# Nanobody mutations at a site on DsrE

A phenylalanine on a β-strand was the landmark of this site on the sulfur reduction protein DsrE from Micrococcaceae, offering a flat, nonpolar ring for a binder to lean on. Every structure and outcome here was computed, and none was measured in a laboratory.

Target sequence: MNGPAERHVLLHATQGPEDIARAVAALATLGESLPDARISVIVNGKALAGVRKDAEPIDPASRTQVFACELGMSRNGITADDLQEGLGTVPSAVVALAAGQLDGAAYIRI

Starting nanobody, numbered sequentially along its chain: EVQLVESGGGLVQPGGSLTLSCAASGFTFSRAVMAWYRQAPGKKRELVAGVNQYLMIRYMDSVKGRFTISRDNAKNSVYLQMNSLRAEDTAVYYCAAGLNTTDPEDVDYWGQGTLVTVSS

Here is the predicted structure of the unmutated complex.
Amino acid sequence: MNGPAERHVLLHATQGPEDIARAVAALATLGESLPDARISVIVNGKALAGVRKDAEPIDPASRTQVFACELGMSRNGITADDLQEGLGTVPSAVVALAAGQLDGAAYIRI
Amino acid sequence: EVQLVESGGGLVQPGGSLTLSCAASGFTFSRAVMAWYRQAPGKKRELVAGVNQYLMIRYMDSVKGRFTISRDNAKNSVYLQMNSLRAEDTAVYYCAAGLNTTDPEDVDYWGQGTLVTVSS
């Protein structure tokens, strides 16, 4: 852990489910331009409608980089079974975003 | 110098619960990605759950809703709460640490493992 620190970029999808597709497109662009950075999409708020199995499918190649807020899922009645396969979670999007930024991660609201 | 010491494994009936713990030393725990892997006899070692320094969490699909990973940076520890255990959860469970723990080839450090047996 004493070598060069891995750089992180946090893309935040929060205002509507369509923000997820925009975030995934940005993730692909950033991955090409910043190949050494870890890039993650954090989803909360109204964008959580887009993590459901019955929503527009998230590109399977990108799902391992998309994380849904558990608190937001609970508020919206989204269970683990409702979540599209391959997605991750965070207990709290706000905590993950704050911790990442305090540790030097870049933040982009989509 | 780096140590990952798992504990909490044992024999449990189907439907039961166990909590696994992993105590870490010898590296900057708060900056590491931590994970639990498992390996059943004759099977490949597979990622069960991971948590990074920002509390981004992933689970394998078959354990979602049943298992909960958590970390405590003050205690340099990572935990796996396992509920509603099934026979197919029987395996040796390994604590893993690194900058990337999604692929076992990228894991920097492994623990020795703790056996979980789910049996009537």
């Amino acid at each position: 852990m004493n070598g060069p620190a891995e750089r992180h970029v946090l893309l935040h999808a929060t205002q509507g489910p369509e923000d997820i597709a925009r975030a995934v497109a940005a993730l692909a662009t950033l991955g090409e331009s910043l190949p050494d950075a870890r890039i993650s999409v954090i989803v909360n708020g109204k964008a959580l409608a887009g993590v459901r199995k019955d929503a527009e499918p998230i590109d399977p190649a990108s799902r391992t980089q998309v994380f849904a807020c558990e608190l937001g899922m609970s508020r919206n009645g989204i269970t683990a079974d409702d979540l599209q396969e391959g997605l991750g979670t965070v207990p709290s999007a706000v905590v993950a975003l704050a911790a990442g930024q305090l540790d030097g991660a870049a933040y982009i609201r989509i | 110098e780096v140590q990952l010491v798992e504990s909490g494994g044992g024999l449990v009936q189907p439907g039961g619960s166990l909590t696994l713990s992993c105590a870490a030393s010898g590296f900057t725990f708060s900056r590491a990605v931590m994970a639990w892997y498992r390996q059943a006899p004759g099977k490949k070692r597979e990622l069960v759950a991971g948590v990074n320094q920002y509390l981004m969490i992933r689970y394998m699909d078959s354990v979602k809703g049943r298992f909960t990973i958590s970390r405590d940076n003050a205690k340099n520890s990572v935990y796996l709460q396992m509920n509603s255990l099934r026979a197919e959860d029987t395996a040796v469970y390994y604590c893993a640490a690194g900058l990337n723990t999604t692929d076992p080839e990228d894991v920097d450090y492994w623990g020795q493992g703790t056996l979980v047996t789910v049996s009537s």

The starting nanobody met the target mainly through CDR2, the second of its three binding loops, which lay against that phenylalanine, Phe67. Each design was made from the best one so far, called the incumbent, and compared with it.

Design 1. The CDR1 mutation p.Arg31Leu had a negative predicted effect. Arg31 had formed a salt bridge with target Asp103, and with leucine there the nanobody could not be placed reliably. Removing a positive charge near that acidic residue was a plausible cause.

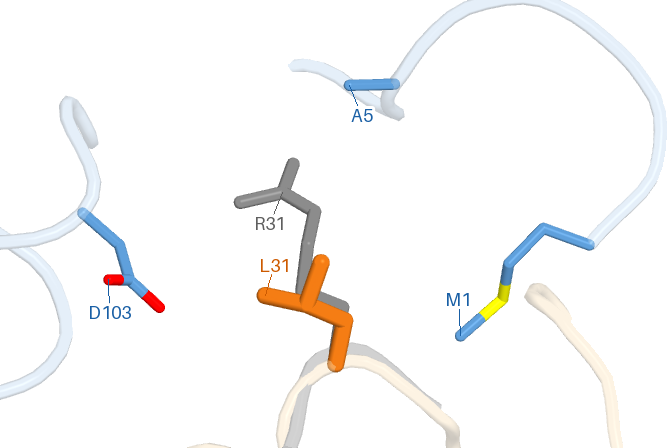
The p.Arg31Leu mutation, with the old side chain gray, the new one orange, and target Met1, Ala5 and Asp103 blue. Each close-up shows one of several predicted models, with close polar atoms joined by dashes; the text follows the consensus of the predictions, so the two can differ.

Design 2. In CDR2, p.Tyr54Ala was predicted to be harmful. Tyr54 had rested against target His8, Ala99, Gly100, Asp103 and Ala105, and hydrogen-bonded to that aspartate. No dependable binding mode remained, probably because a methyl group could neither cover this surface nor supply the bond.

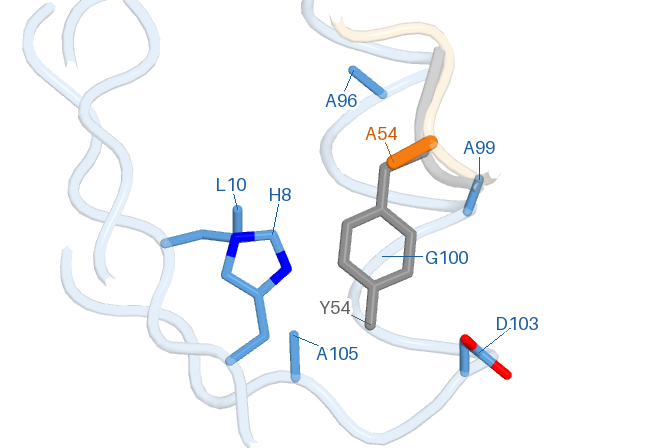
The p.Tyr54Ala mutation with target His8, Ala99, Gly100 and Asp103.

Design 3. Also in CDR2, p.Met56Gly gave a poorer predicted binder. Methionine had lain across a largely hydrophobic patch formed by target Leu10, Ser40, Ile42, Phe67 and Val90. Glycine left the docking uncertain, presumably by uncovering the patch and loosening the loop.

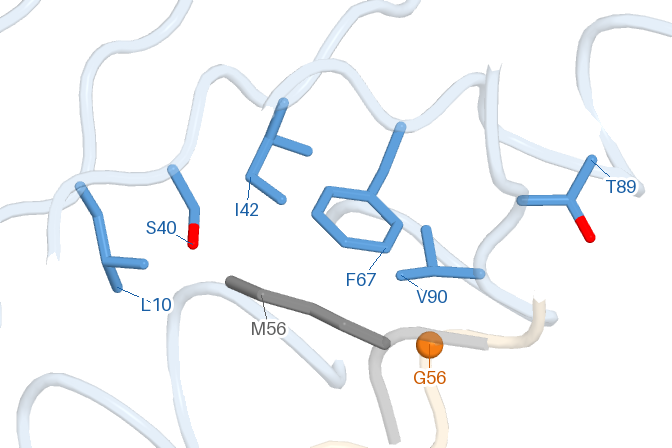
The p.Met56Gly mutation with target Leu10, Ile42, Phe67 and Val90.

Design 4. The neighbouring mutation p.Leu55Gln was predicted to be harmless, but was not kept. Leucine had only grazed target Thr89, Val90, Pro91 and Val95. Glutamine settled against that proline, while binder Ala32 met target Met1. This peripheral position apparently had room for a polar side chain.

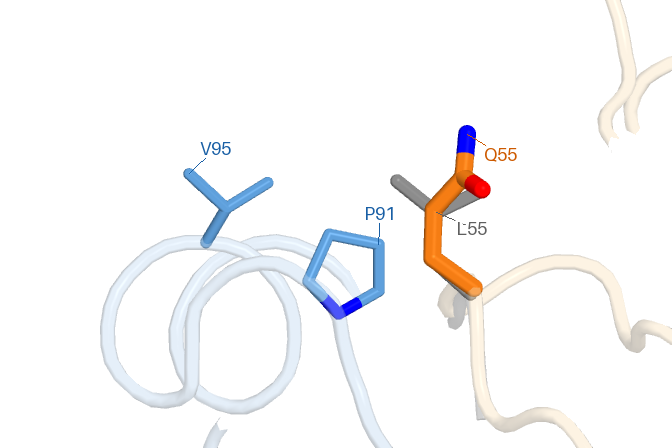
The p.Leu55Gln mutation beside target Pro91 and Val95.

Design 5. The predicted effect of p.Arg58Tyr, in CDR2, was negative. Arginine had hydrogen-bonded to the backbone of target Thr64 and Gly86 while lying against Thr64 and Phe67. Tyrosine yielded no convincing complex, suggesting that a rigid ring could not reach the backbone as a flexible polar chain had.

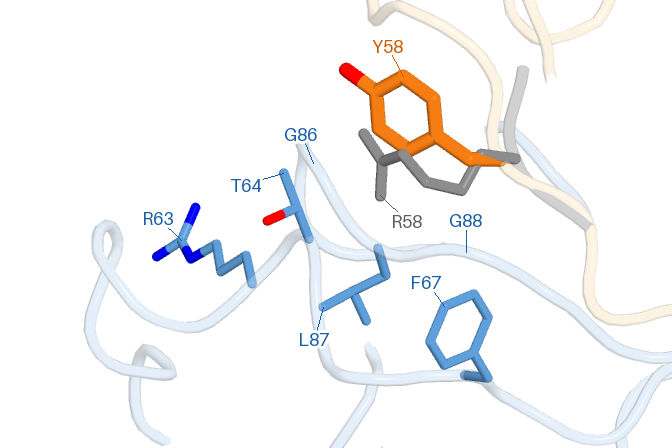
The p.Arg58Tyr mutation with target Thr64, Phe67 and Gly86.

Design 6. At the same position, p.Arg58Lys left the prediction essentially unchanged, and the incumbent stayed. Lysine preserved the backbone bond to target Thr64 and the packing against Thr64 and Phe67, and binder Ala32 gained contact with target Met1. The bond to target Gly86 disappeared and so seemed dispensable.

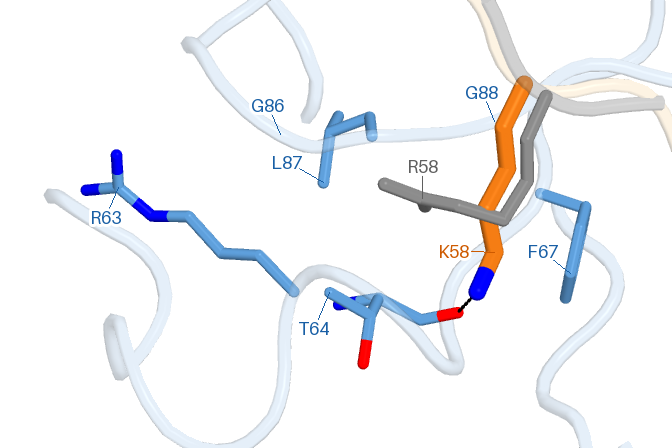
The p.Arg58Lys mutation with target Thr64, Phe67 and Gly86.

Design 7. Combining p.Tyr54Arg and p.Arg58Ser in CDR2 produced a far poorer predicted binder. The pair removed both the ring beside target His8 and Asp103 and the long side chain reaching target Thr64, and no trustworthy placement emerged. Each mutation's share of the damage could not be separated.

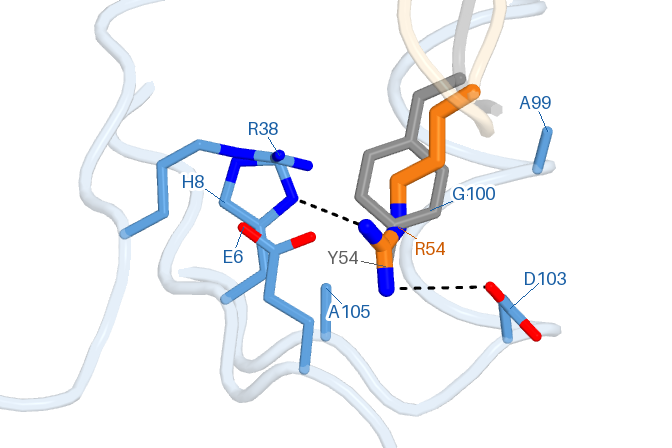
The p.Tyr54Arg mutation with target His8, Ala99, Gly100 and Asp103.

Design 8. In CDR3, p.Leu99Tyr was predicted to be neutral and was not retained. Leucine had touched target Met1, whereas tyrosine lay along Asn2, Gly3 and Pro4, and binder Tyr109 hydrogen-bonded to the backbone of target Met1. These contacts perhaps added little because chain ends tend to be mobile.

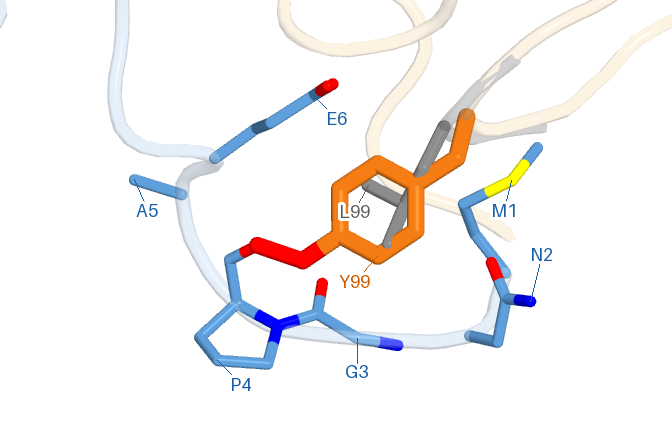
The p.Leu99Tyr mutation beside target Met1, Asn2, Gly3 and Pro4.

Design 9. Combining p.Ile57Lys and p.Arg58Gln in CDR2 produced a better predicted binder, which became the incumbent. Lys57 kept the main-chain hydrogen bond with target Thr89 and the contact with Pro91. Gln58 still bonded to the backbone of target Thr64 and touched Thr64 and Phe67, but missed Gly86. Binder Ala32, Tyr54 and Leu55 gained contacts with target Met1, Ala96 and Pro91, respectively, while binder Arg31 lost its salt bridge and Met56 left target Ser40. This design alone could credit neither mutation.

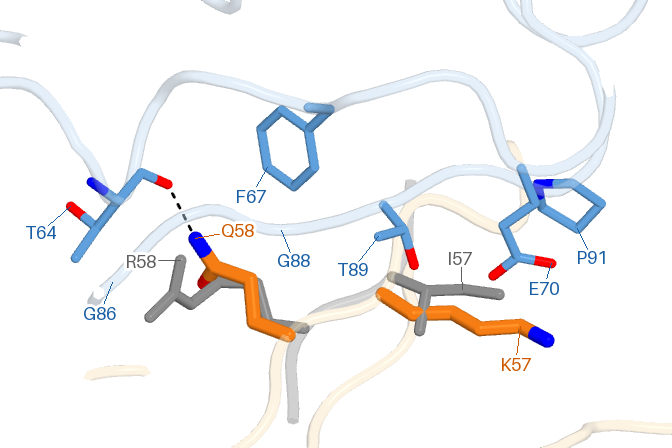
The p.Ile57Lys and p.Arg58Gln mutations with target Thr64, Phe67, Glu70, Thr89 and Pro91.

Design 10. Together, p.Ala32Leu in CDR1 and p.Ala97Ser in CDR3 were predicted to be harmless, and neither was adopted. Both alanines had touched target Met1, Ala97 only faintly, and neither replacement held a consistent contact. The nanobody shifted, its Val33 and Gln58 meeting target Met1 as its Tyr109 withdrew, and its Leu99 formed a main-chain bond with target Gly3. Gains and losses apparently cancelled.

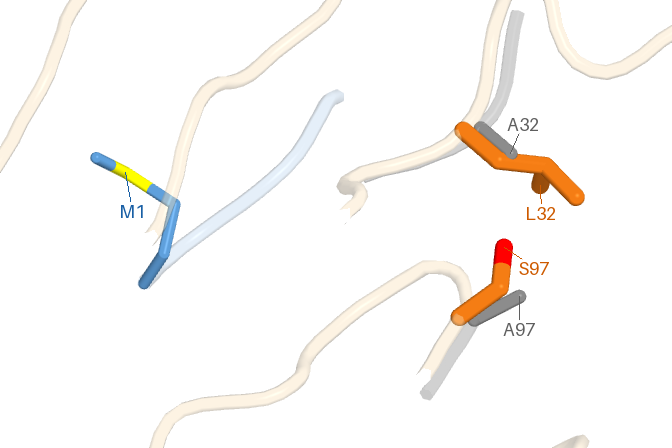
The p.Ala32Leu and p.Ala97Ser mutations near target Met1.

Design 11. The CDR3 charge reversal p.Glu105Arg had a positive predicted effect and was carried forward. Glutamate had made no lasting contact, and arginine merely brushed target Thr64, so the benefit was probably indirect. The nanobody repositioned, letting its Thr102 hydrogen-bond to target Glu6 through both backbone and side chain and rest against target His8. Binder Ala32, Tyr54 and Gln58 gave up packing against target Met1, Ala96 and Thr64, respectively.

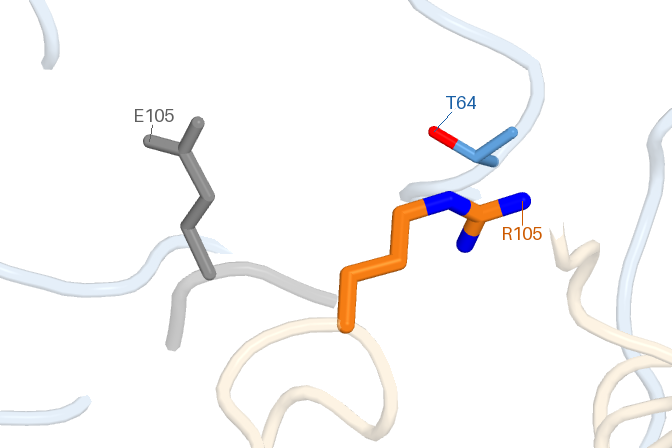
The p.Glu105Arg mutation near target Thr64, with the old binder laid onto the new pose.

Design 12. Back in CDR2, p.Tyr54His was predicted to be very harmful. Tyrosine had still covered target His8, Ala99 and Gly100 and bonded to Asp103, whereas histidine gave no reliable docking. As with alanine, the likely problem was a side chain too small to span the surface and reach the aspartate.

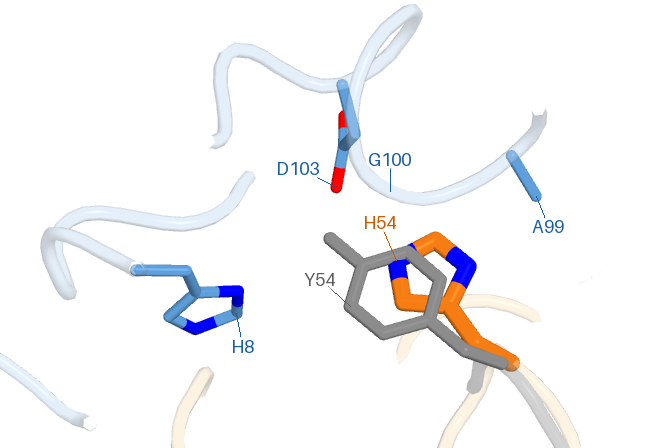
The p.Tyr54His mutation with target His8, Ala99, Gly100 and Asp103.

Design 13. The CDR2 reversion p.Gln58Arg made a poorer predicted binder. Arginine lay against target Thr64 and Phe67 but lacked glutamine's hydrogen bond to the Thr64 backbone. It had made that bond in the starting design, so the preference for glutamine probably depended on the intervening mutations and altered pose.

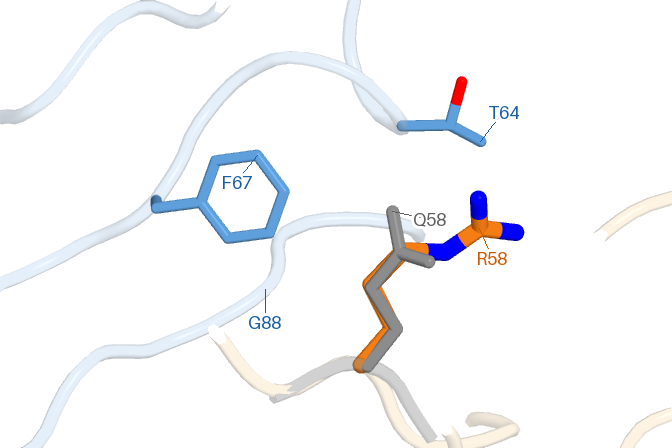
The p.Gln58Arg mutation with target Thr64, Phe67 and Gly88.

Design 14. For p.Leu55Gly in CDR2, the predicted effect was negative. Leucine by then sat against target Pro91, while glycine only skimmed Thr89, Val90 and Pro91. Since glutamine had been tolerated earlier, the position seemed to need a side chain, for packing or loop stiffness, more than leucine specifically.

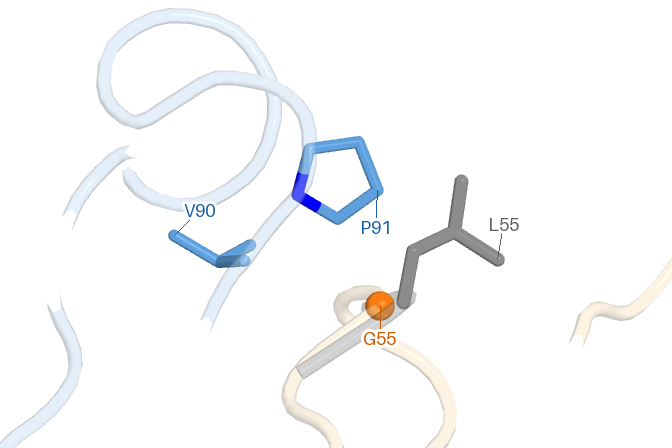
The p.Leu55Gly mutation beside target Val90 and Pro91.

Design 15. In CDR3, p.Thr101Tyr was predicted to be helpful and joined the incumbent. Threonine had made glancing contact with target Glu6 and Arg38, and tyrosine did so with Glu6 alone, which explained little. However, binder Asn100 gained a main-chain hydrogen bond with target Glu6, so the ring may have favoured a better-fitting loop shape.

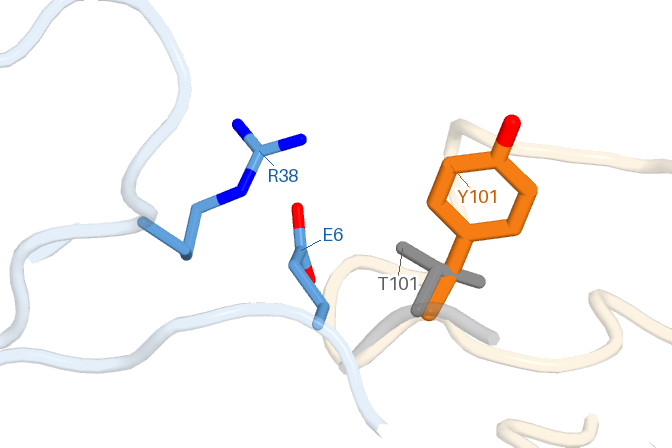
The p.Thr101Tyr mutation near target Glu6 and Arg38.

Design 16. The CDR3 pair p.Leu99Met and p.Asn100Ser had a negative predicted effect. Methionine lost leucine's faint contact with target Asn2. Serine retained asparagine's bond to the backbone of target Gly3, but not its packing against Asn2 or main-chain bond with Glu6. Those losses plausibly mattered, though either mutation could have caused them.

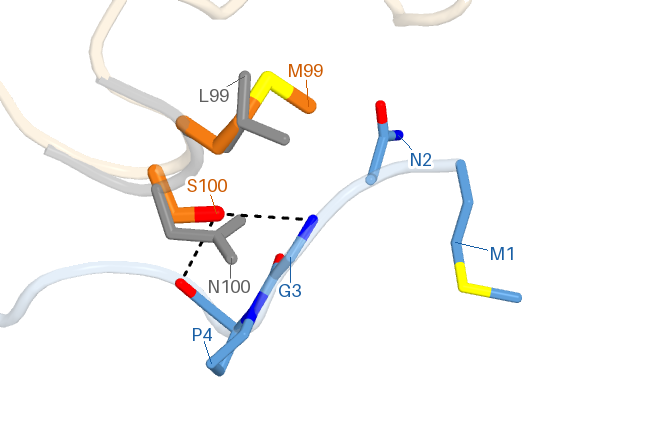
The p.Leu99Met and p.Asn100Ser mutations beside target Met1, Asn2, Gly3 and Pro4.

Design 17. A poorer predicted binder was the result of p.Asp103Asn in the nanobody's CDR3. The aspartate had formed a salt bridge with target Arg38, and asparagine kept only the packing. Because the two side chains are similar in shape, the lost charge was the likely cause.

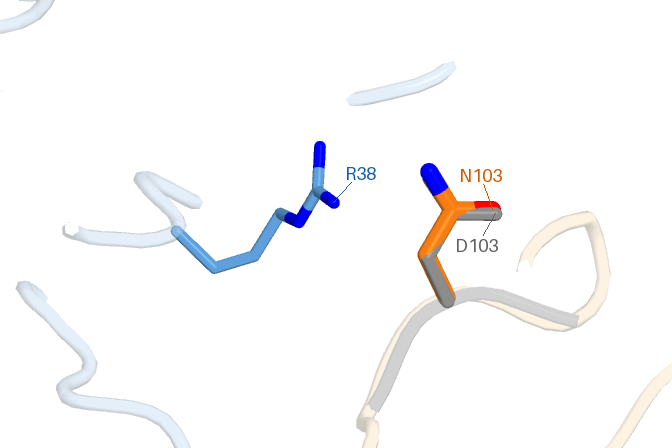
The binder's p.Asp103Asn mutation beside target Arg38.

Design 18. The CDR2 reversion p.Lys57Ile was predicted to be harmful. Both residues made the main-chain bond with target Thr89 and touched Pro91, but lysine had by this stage acquired a salt bridge with target Glu70. Isoleucine could not form one, which probably explained the decline.

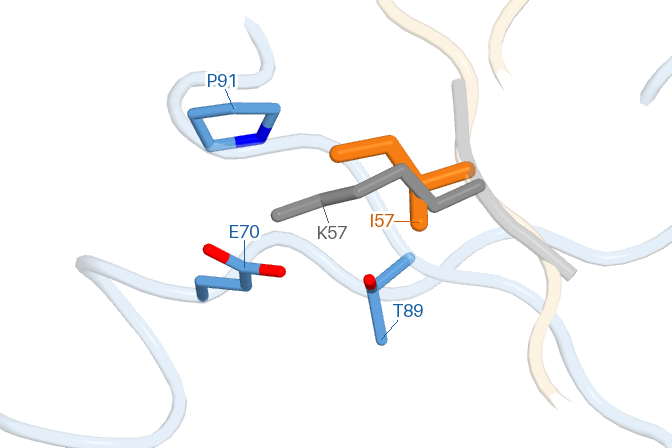
The p.Lys57Ile mutation with target Glu70, Thr89 and Pro91.

The best overall was design 15, carrying p.Ile57Lys, p.Arg58Gln, p.Thr101Tyr and p.Glu105Arg. It was a far better predicted binder than the start, although confidence in its modelled interface was only moderate.

Final sequence: EVQLVESGGGLVQPGGSLTLSCAASGFTFSRAVMAWYRQAPGKKRELVAGVNQYLMKQYMDSVKGRFTISRDNAKNSVYLQMNSLRAEDTAVYYCAAGLNYTDPRDVDYWGQGTLVTVSS

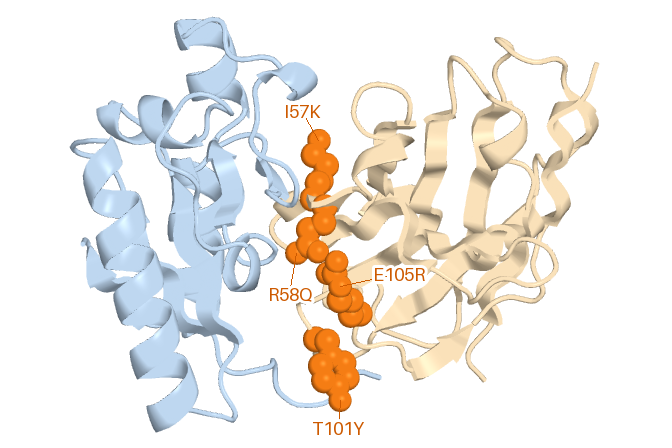
The whole final complex, with the target pale blue, the binder pale orange, and side chains that differ from the start as orange spheres.

In CDR2, the predictions favoured tyrosine at 54 to span target His8 and Asp103, and a hydrophobic methionine at 56 over target Ile42, Phe67 and Val90. Around these they favoured a side chain at 55 able to reach target Pro91, a positive charge at 57 for target Glu70, and a flexible hydrogen-bond donor at 58, ultimately glutamine, for the backbone of target Thr64.

In CDR3, they favoured a negative charge at 103 facing target Arg38, with binder Asn100 and Thr102 bonded to target Glu6. Binder Tyr101 and Arg105 appeared to help indirectly, whereas rearranging contacts at the very tip of the target's N terminus brought no predicted gain by itself. The binder changes that the predictions argued against were smaller residues at 54, glycine at 55 or 56, tyrosine at 58, leucine at 31, the Met99 and Ser100 pair, and loss of charge at 57 or 103.